# Designing a minibinder for a DUF4276 family protein

The target is a DUF4276 family protein from Cytophagales, and the sequence used here may be just one domain of it.

Target sequence: MVKLGIICEGESEVIIFKSESFISFLNEIGIELIDVQATDAKNQFYGERINSHRQILIDKGATHILALIDLDKEECITITKQKISPFENQKIVVAVKEFENWYLADTNALSAFLSKPVEEIPLPEEFDEPIDEMIKLNVITFAKSKPILARKMLRSGFSIQNAANHPNCPSAKYFLTKLKQYASANLVE

The binder is a 66-residue miniprotein.

Starting binder sequence: QSVEEAATPAERARLAKLRRQLRALEMVDPEGPPEIVEAAAKKAEEILKQIMKLVKKIEKRLKAQQ

In silico complex, binder last:
């Protein structure tokens, strides 16, 4: 079983990755989640700063690392990935434009969250401010607390697998592809 | 002020299209067939050049307005 550590930007990602449903999915494909490290700032991924997060995960028994970083305002995924130093058994995923865009890609969870039918959003990755888009869809204003939103989206049935099934959310699909590459590489005896 | 805020609607639409094309090419599996990987990388470089040319045009216009 692959022993995975995840490095991400914030508490929203921690809440989603440590959820029972996501851990169960990981176990189903042969991955044990060791821990999740939130950097709380994007620049903590760069240079030597990421090493403390990697070391915490390795000390807990992680053998494979997945770094999830937001695209934000960067021009492309490749340049964003190049800012993260190479590391053995590391894969890098860039959420487009940030992790919360993936909420817009799970139409069923979004409908449940808003307590009303929502049409599939054609291009969920094109919103600079995905939480503002969710507020526009809801007649009842909610606080812009990302951790509270993450918990509510989980209760509404949000999953990265559902987001990855959206026809136009390739960053979520890429995330699952990289997890499955870890799982398949480890099946060889 | 961001490039996105300074861009005209036509420039924003073109940037969005170019960025989507670039992202699709960046999702090509780097461990896949080498000819497909190399073709995707070459096309991605061409599209990135077009993005940067348009971004620099918008930045130049923005500086001229300051």
């Amino acid at each position: 079983m692959v022993k995975l550590g995840i490095i991400c930007e914030g508490e929203s990602e921690v809440i989603i990755f440590k959820s029972e449903s996501f851990i169960s999915f990981l176990n189903e494909i042969g991955i044990e989640l060791i821990d999740v490290q939130a950097t709380d700032a994007k620049n903590q991924f760069y240079g030597e700063r990421i090493n403390s997060h990697r070391q915490i995960l390795i000390d807990k028994g992680a053998t494979h690392i997945l770094a999830l970083i937001d695209l934000d305002k960067e021009e492309c995924i490749t340049i964003t990935k190049q800012k993260i130093s190479p590391f053995e058994n590391q894969k890098i995923v860039v959420a487009v434009k940030e992790f919360e865009n993936w909420y817009l890609a799970d139409t069923n969870a979004l409908s449940a969250f808003l307590s009303k039918p929502v049409e599939e959003i054609p291009l969920p990755e094109e919103f600079d401010e995905p939480i503002d888009e969710m507020i526009k869809l809801n007649v009842i204003t909610f606080a812009k607390s990302k951790p509270i939103l993450a918990r509510k989206m989980l209760r509404s049935g949000f999953s990265i697998q559902n987001a990855a099934n959206h026809p136009n959310c390739p960053s979520a699909k890429y995330f699952l592809t990289k997890l499955k590459q870890y799982a398949s590489a480890n099946l060889v005896e | 002020q961001s490039v996105e805020e300074a861009a005209t609607p036509a420039e924003r639409a073109r940037l969005a299209k170019l960025r989507r094309q670039l992202r699709a090419l960046e999702m090509v599996d780097p461990e896949g067939p080498p000819e497909i990987v190399e073709a995707a990388a070459k096309k991605a470089e061409e599209i990135l050049k077009q993005i940067m040319k348009l971004v620099k045009k918008i930045e130049k216009r923005l500086k001229a307005q300051q």

The site on the target takes in L71 and E74 to I79, the nearby K81, K91, V96 and K97, a stretch from L123 to D128, and a helical face from P170 to Q181.

Every structure and outcome here comes from a computer prediction, not from an experiment. Each mutant is built from and compared with the template, the leading design at that point. Replacements are always in the binder.

## E to K at position 26

Q: The starting binder has no reliable placement on the target, so E26, in its first helix, has no known partners. What does reversing its charge do?

A: The replacement is predicted to destabilize the complex and is dropped. The mutant has no reliable placement either, so contacts cannot explain the result.

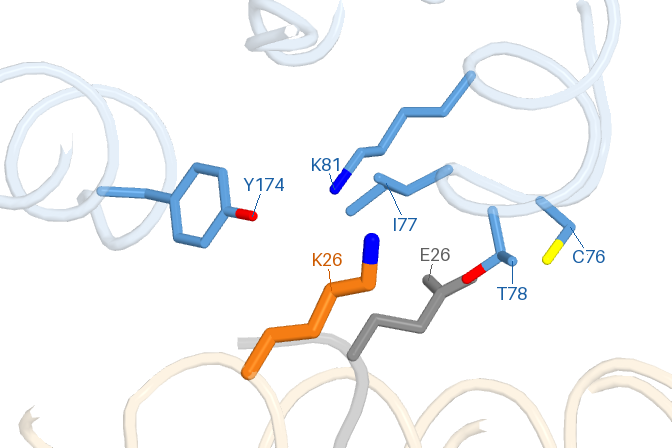
E to K at position 26 near target C76, I77 and T78, with the old side chain in gray, the new one in orange and target residues in blue. Only one of the repeated predictions is pictured each time, with dashes for its possible hydrogen bonds; some don't hold up in repeat predictions, and the text doesn't count them.

## R to W at position 23

Q: R23, also in the first helix, likewise has no known partners. How does tryptophan fare here?

A: It is predicted to stabilize the complex, and this mutant becomes the template. The binder now has a defined position, with W23 resting against target L71, I77 and V96 and hydrogen bonding to the backbone of E75. The large ring probably anchors it by covering a hydrophobic patch poorly suited to arginine.

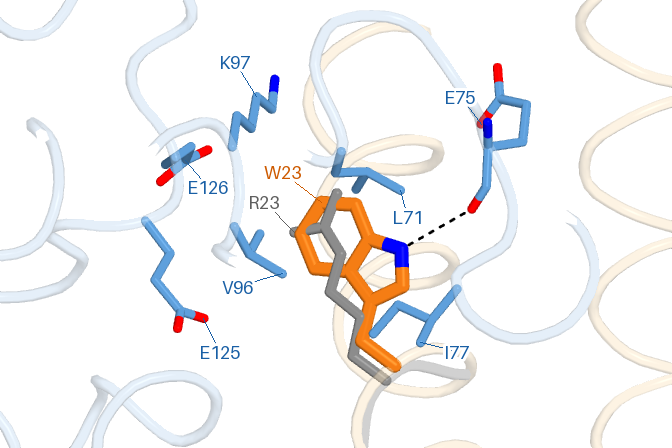
R to W at position 23, with target L71, E75, I77 and V96.

## P to E at position 30

Q: P30, in the loop after the first helix, only grazes target Y174 and K178. What happens with glutamate?

A: A large stabilization is predicted, and E30 is kept. It forms a hydrogen bond with Y174 and a salt bridge with K178. Proline's side chain can do neither, which likely accounts for the gain.

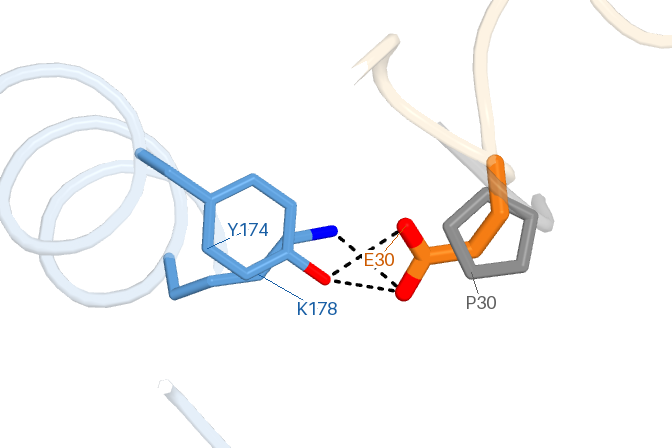
P to E at position 30, with target Y174 and K178.

## M to L at position 27

Q: M27, in the first helix, nestles among target I77, P170, S171 and Y174. Does leucine change anything?

A: Leucine is predicted to stabilize the complex and joins the template. It touches the same residues, while binder E31 gains a salt bridge with target K178 and contact with Q181. The more compact, less flexible side chain may fit this spot better and let the neighboring loop settle.

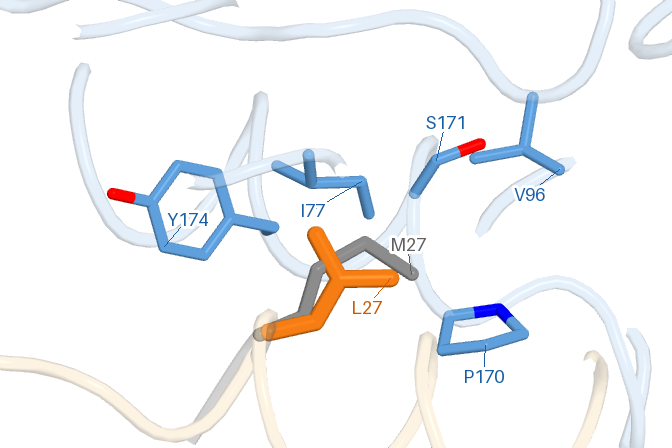
M to L at position 27, with target I77, P170, S171 and Y174.

## E to I at position 26

Q: In the template, E26 lies against target C76 and I77 and hydrogen bonds to the backbone of I77 and T78, as well as to the T78 side chain. What does isoleucine do?

A: It is predicted to destabilize the complex severely, so E26 stays. The binder takes a different pose, with I26 against target Y174. A purely hydrocarbon side chain cannot make the hydrogen bonds that apparently hold the helix in place.

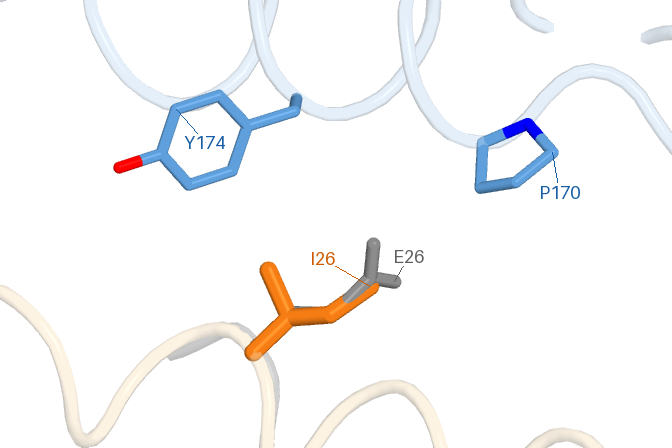
E to I at position 26, with the old binder laid onto the new pose and target P170 and Y174 drawn.

## L to Y at position 27

Q: L27 sits among target I77, P170, S171 and Y174. How does tyrosine compare?

A: The prediction is a strong destabilization, and leucine is retained. Y27 keeps those neighbors, reaches target V96 and hydrogen bonds to the V94 backbone, while binder L48 and I51 meet C76 and E75, respectively. However, binder E31 loses its hold on K178 and Q181. The bulky ring may shift the binder at the loop's expense, so added contacts need not mean a better fit.

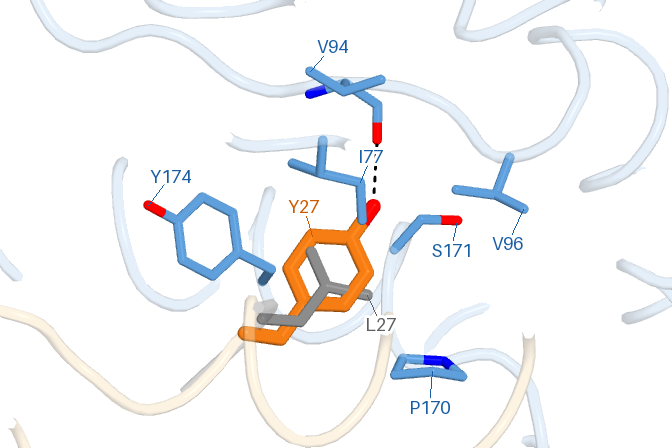
L to Y at position 27, with target I77, V94, V96, P170, S171 and Y174.

## E to K at position 59

Q: E59, in the second helix, has no lasting contact with the target. Does its charge matter?

A: Predicted stability is essentially unchanged, and the replacement is not adopted. K59 also stays clear of the target, which probably explains the indifference. Binder M52 gains contact with target E75, without evident benefit.

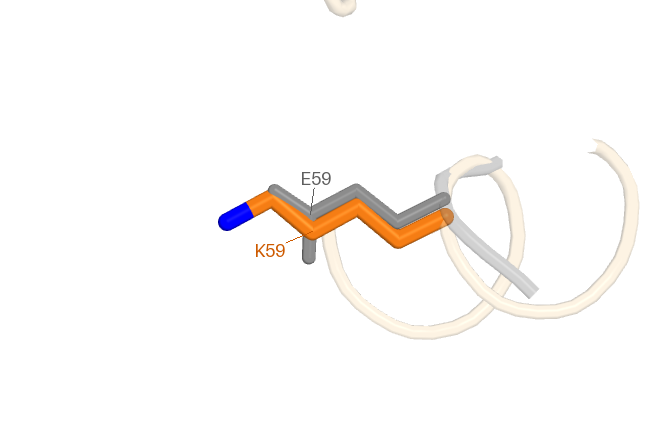
E to K at position 59, with no target residue close enough to be drawn.

## R to M at position 20, L to M at 22 and E to I at 31

Q: In the first helix, R20 touches target L123 and pairs with E126, while L22 brushes E75 and C76. In the loop, E31 forms salt bridges with K91 and K178 and touches Q181. What follows from replacing all three?

A: Together they are predicted to destabilize the complex greatly, and none is kept. The binder no longer has a dependable position. Losing salt bridges at both ends of the interface is a plausible cause, but no single replacement can be blamed.

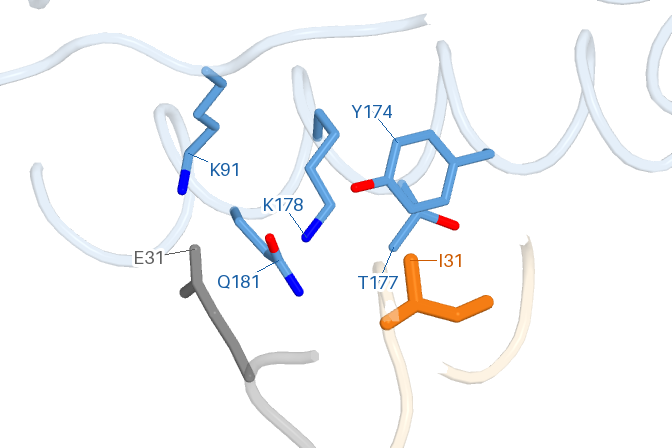
E to I at position 31, with the mutant laid onto the template's pose near target K91, K178 and Q181.

## E to Q at position 26

Q: E26 touches target C76 and hydrogen bonds to I77 and T78. What happens when its carboxylate becomes an amide?

A: The complex is predicted to be about as stable as before, and the template keeps E26. Q26 still hydrogen bonds to the I77 backbone and to T78, though it gives up the T78 backbone and C76. Binder D29 gains contact with target T177. This suggests that a well-placed hydrogen bond acceptor matters more here than negative charge.

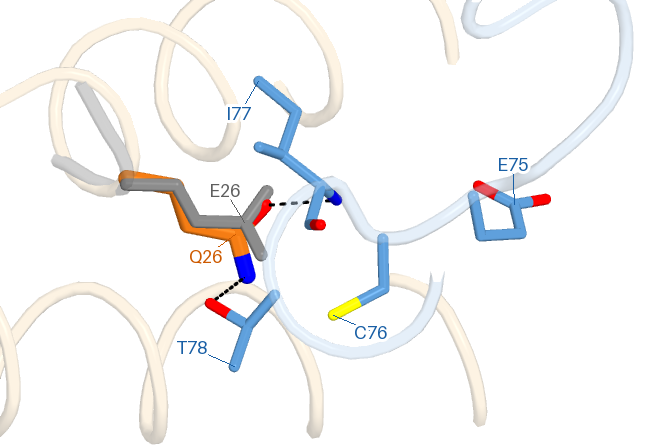
E to Q at position 26, with target C76, I77 and T78.

## A to H at position 16, L to V at 27 and D to Q at 29

Q: A16, in the first helix, just reaches target E126, and L27 fills the space by I77, P170, S171 and Y174. D29, in the loop, pairs with K178 and hydrogen bonds to Q181. How does this combination fare?

A: A large destabilization is predicted, with no clear placement of the binder, and the mutant is discarded. Valine may underfill leucine's space, glutamine cannot form a salt bridge, and histidine adds bulk, but their effects cannot be separated.

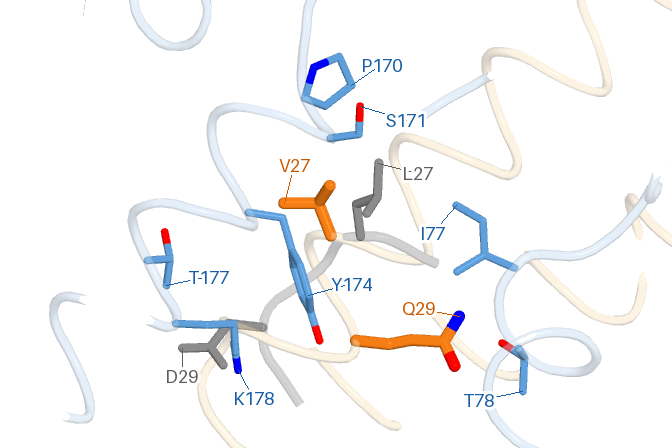
L to V at position 27 and D to Q at 29, with the mutant laid onto the template's pose near target I77, P170, Y174 and K178.

## R to E at position 19

Q: R19, in the first helix, forms a salt bridge with target E75. What does glutamate do in its place?

A: This replacement alone is predicted to destabilize the complex sharply, so R19 remains. The binder's position becomes uncertain, most likely because attraction to E75 turns into repulsion.

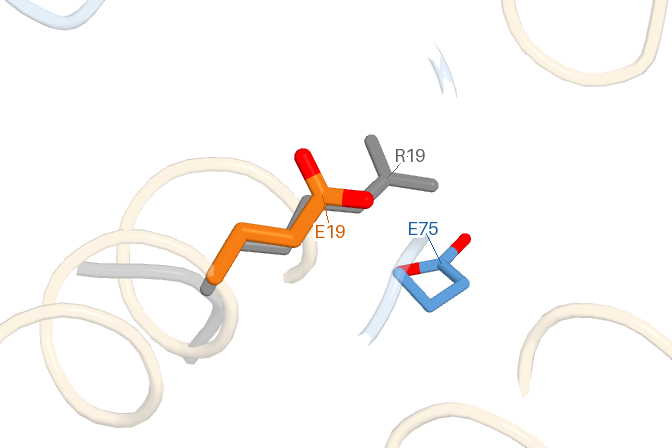
R to E at position 19, with the mutant laid onto the template's pose beside target E75.

## E to R at position 26

Q: E26 hydrogen bonds to the target backbone at I77 and T78. How does arginine, long and polar, compare?

A: It is predicted to be strongly destabilizing and is not kept. No reliable pose emerges. Arginine donates hydrogen bonds, whereas this stretch of backbone seems to need an acceptor. That reading also fits the results for glutamine, isoleucine and lysine.

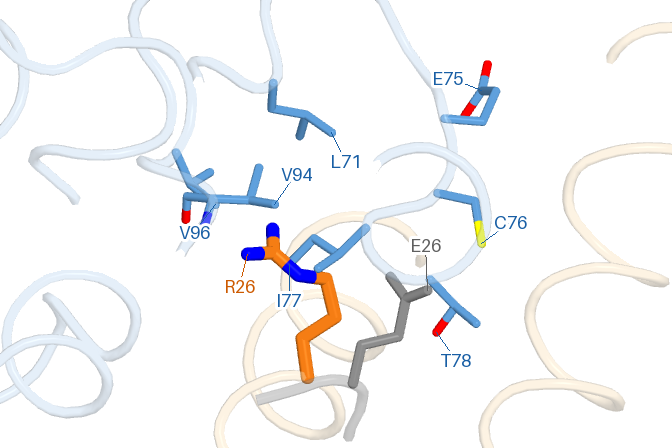
E to R at position 26, with the mutant laid onto the template's pose near target C76, I77 and T78.

## A to K at position 16, L to R at 27 and E to W at 31

Q: A16 is at the edge of contact with target E126, L27 lies between I77 and Y174, and E31 pairs with K91 and K178. What results from these three replacements?

A: The complex is predicted to be much less stable, and the template stands. The binder again cannot be placed with confidence. Arginine would bring charge into a largely hydrophobic spot and tryptophan would forfeit salt bridges, though the share of each replacement is unknown.

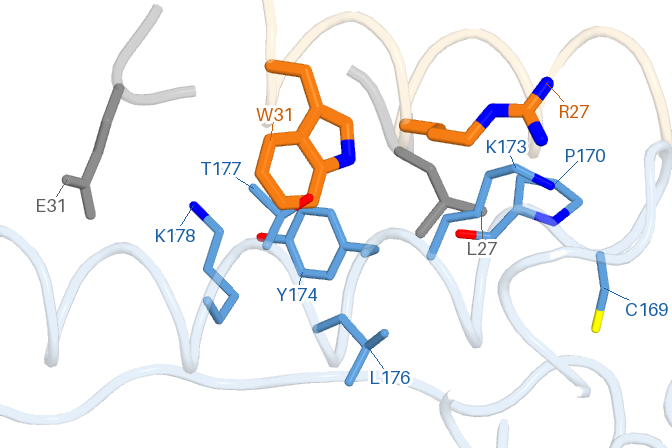
L to R at position 27 and E to W at 31, with the mutant laid onto the template's pose near target P170, Y174 and K178.

## E to D at position 30

Q: E30 hydrogen bonds to target Y174 and pairs with K178. What does shortening it do?

A: Predicted stability hardly moves, and E30 is retained. D30 makes the same interactions, so the carboxylate appears to matter more than the length of the side chain.

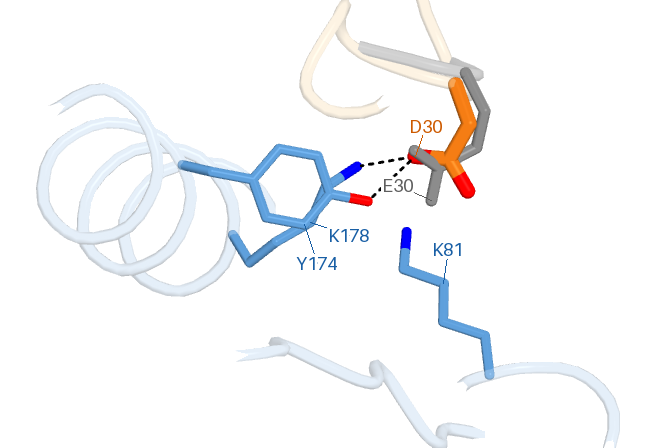
E to D at position 30, with target K81, Y174 and K178.

## E to D at position 4, L to Y at 48 and V to R at 55

Q: Neither E4, near the binder's N-terminus, nor L48, in the second helix, touches the target consistently. V55, also in that helix, skims target E75. How does this set fare?

A: It is predicted to stabilize the complex, and all three enter the template. Y48 lies against target C76 and I79, and R55 forms a salt bridge with E75. D4 comes near the like-charged D128, which is unlikely to help. Closer engagement of the second helix probably explains the gain, but no replacement is tested alone.

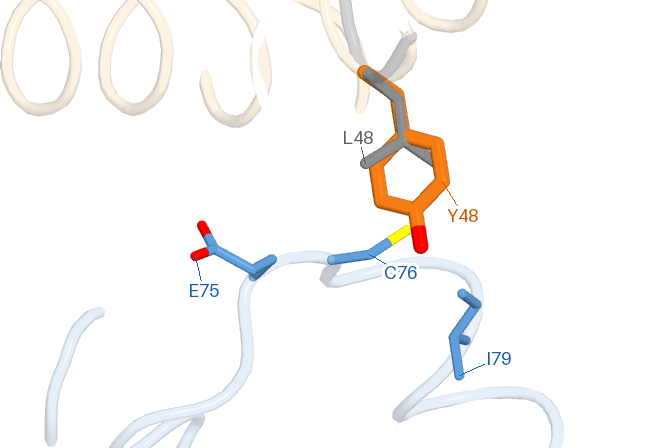
L to Y at position 48, with target E75, C76 and I79.

## I to V at position 51

Q: I51, in the second helix, now leans on target E75. What is the effect of the smaller valine?

A: No appreciable change in stability is predicted, and I51 stays. V51 still touches E75, so the extra carbon seems to contribute little.

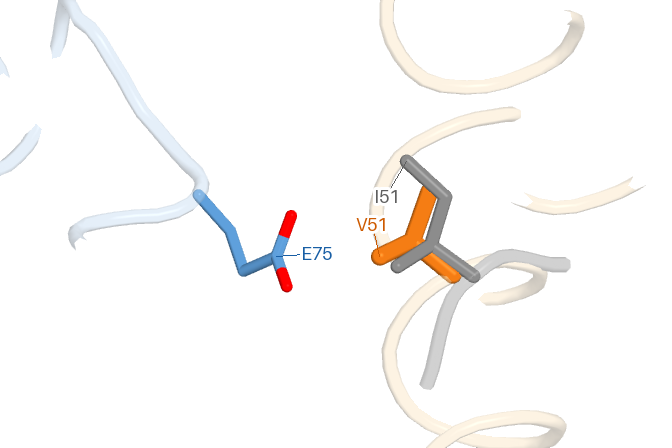
I to V at position 51, with target E75.

## What this target wants from a binder

The best design carries D4, W23, L27, E30, Y48 and R55. It has a confidently modelled interface and is predicted to form a far more stable complex than the starting binder.

Final binder sequence: QSVDEAATPAERARLAKLRRQLWALELVDEEGPPEIVEAAAKKAEEIYKQIMKLRKKIEKRLKAQQ

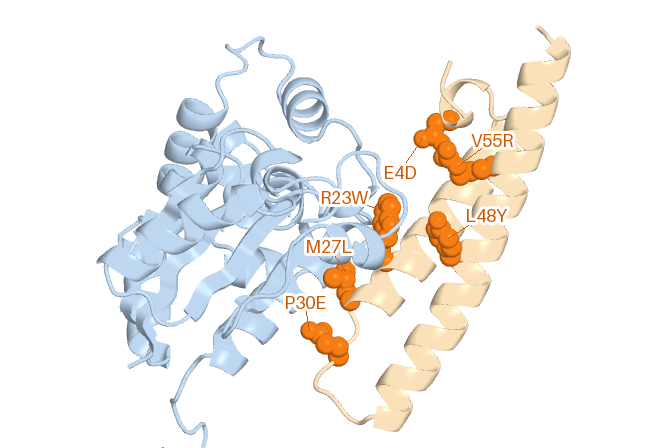
The final complex, with the target in pale blue, the binder in pale orange and the side chains that differ from the start as orange spheres.

The predictions favor a hydrophobic center on the binder's first helix: tryptophan at 23 against target L71, I77, V96 and K97, and leucine at 27 against I77, P170, S171 and Y174. Between them, position 26 needs a hydrogen bond acceptor, glutamate or glutamine, for target I77 and T78.

Around that center, they favor complementary charges. Binder R19 and R20 meet target E75 and E126, respectively, while the acidic loop at 29 to 31 faces K178 and K91, with glutamate or aspartate serving at 30. On the second helix, Y48 by target C76 and I79 and R55 by E75 are favored as part of a combined change. Positions 51 and 59 tolerate the replacements tried.

The predictions argue against glutamate at 19, isoleucine or a positive charge at 26, tyrosine at 27 and proline at 30. Removing the acid at 29 or 31 also looks risky, although that is only tested alongside other replacements.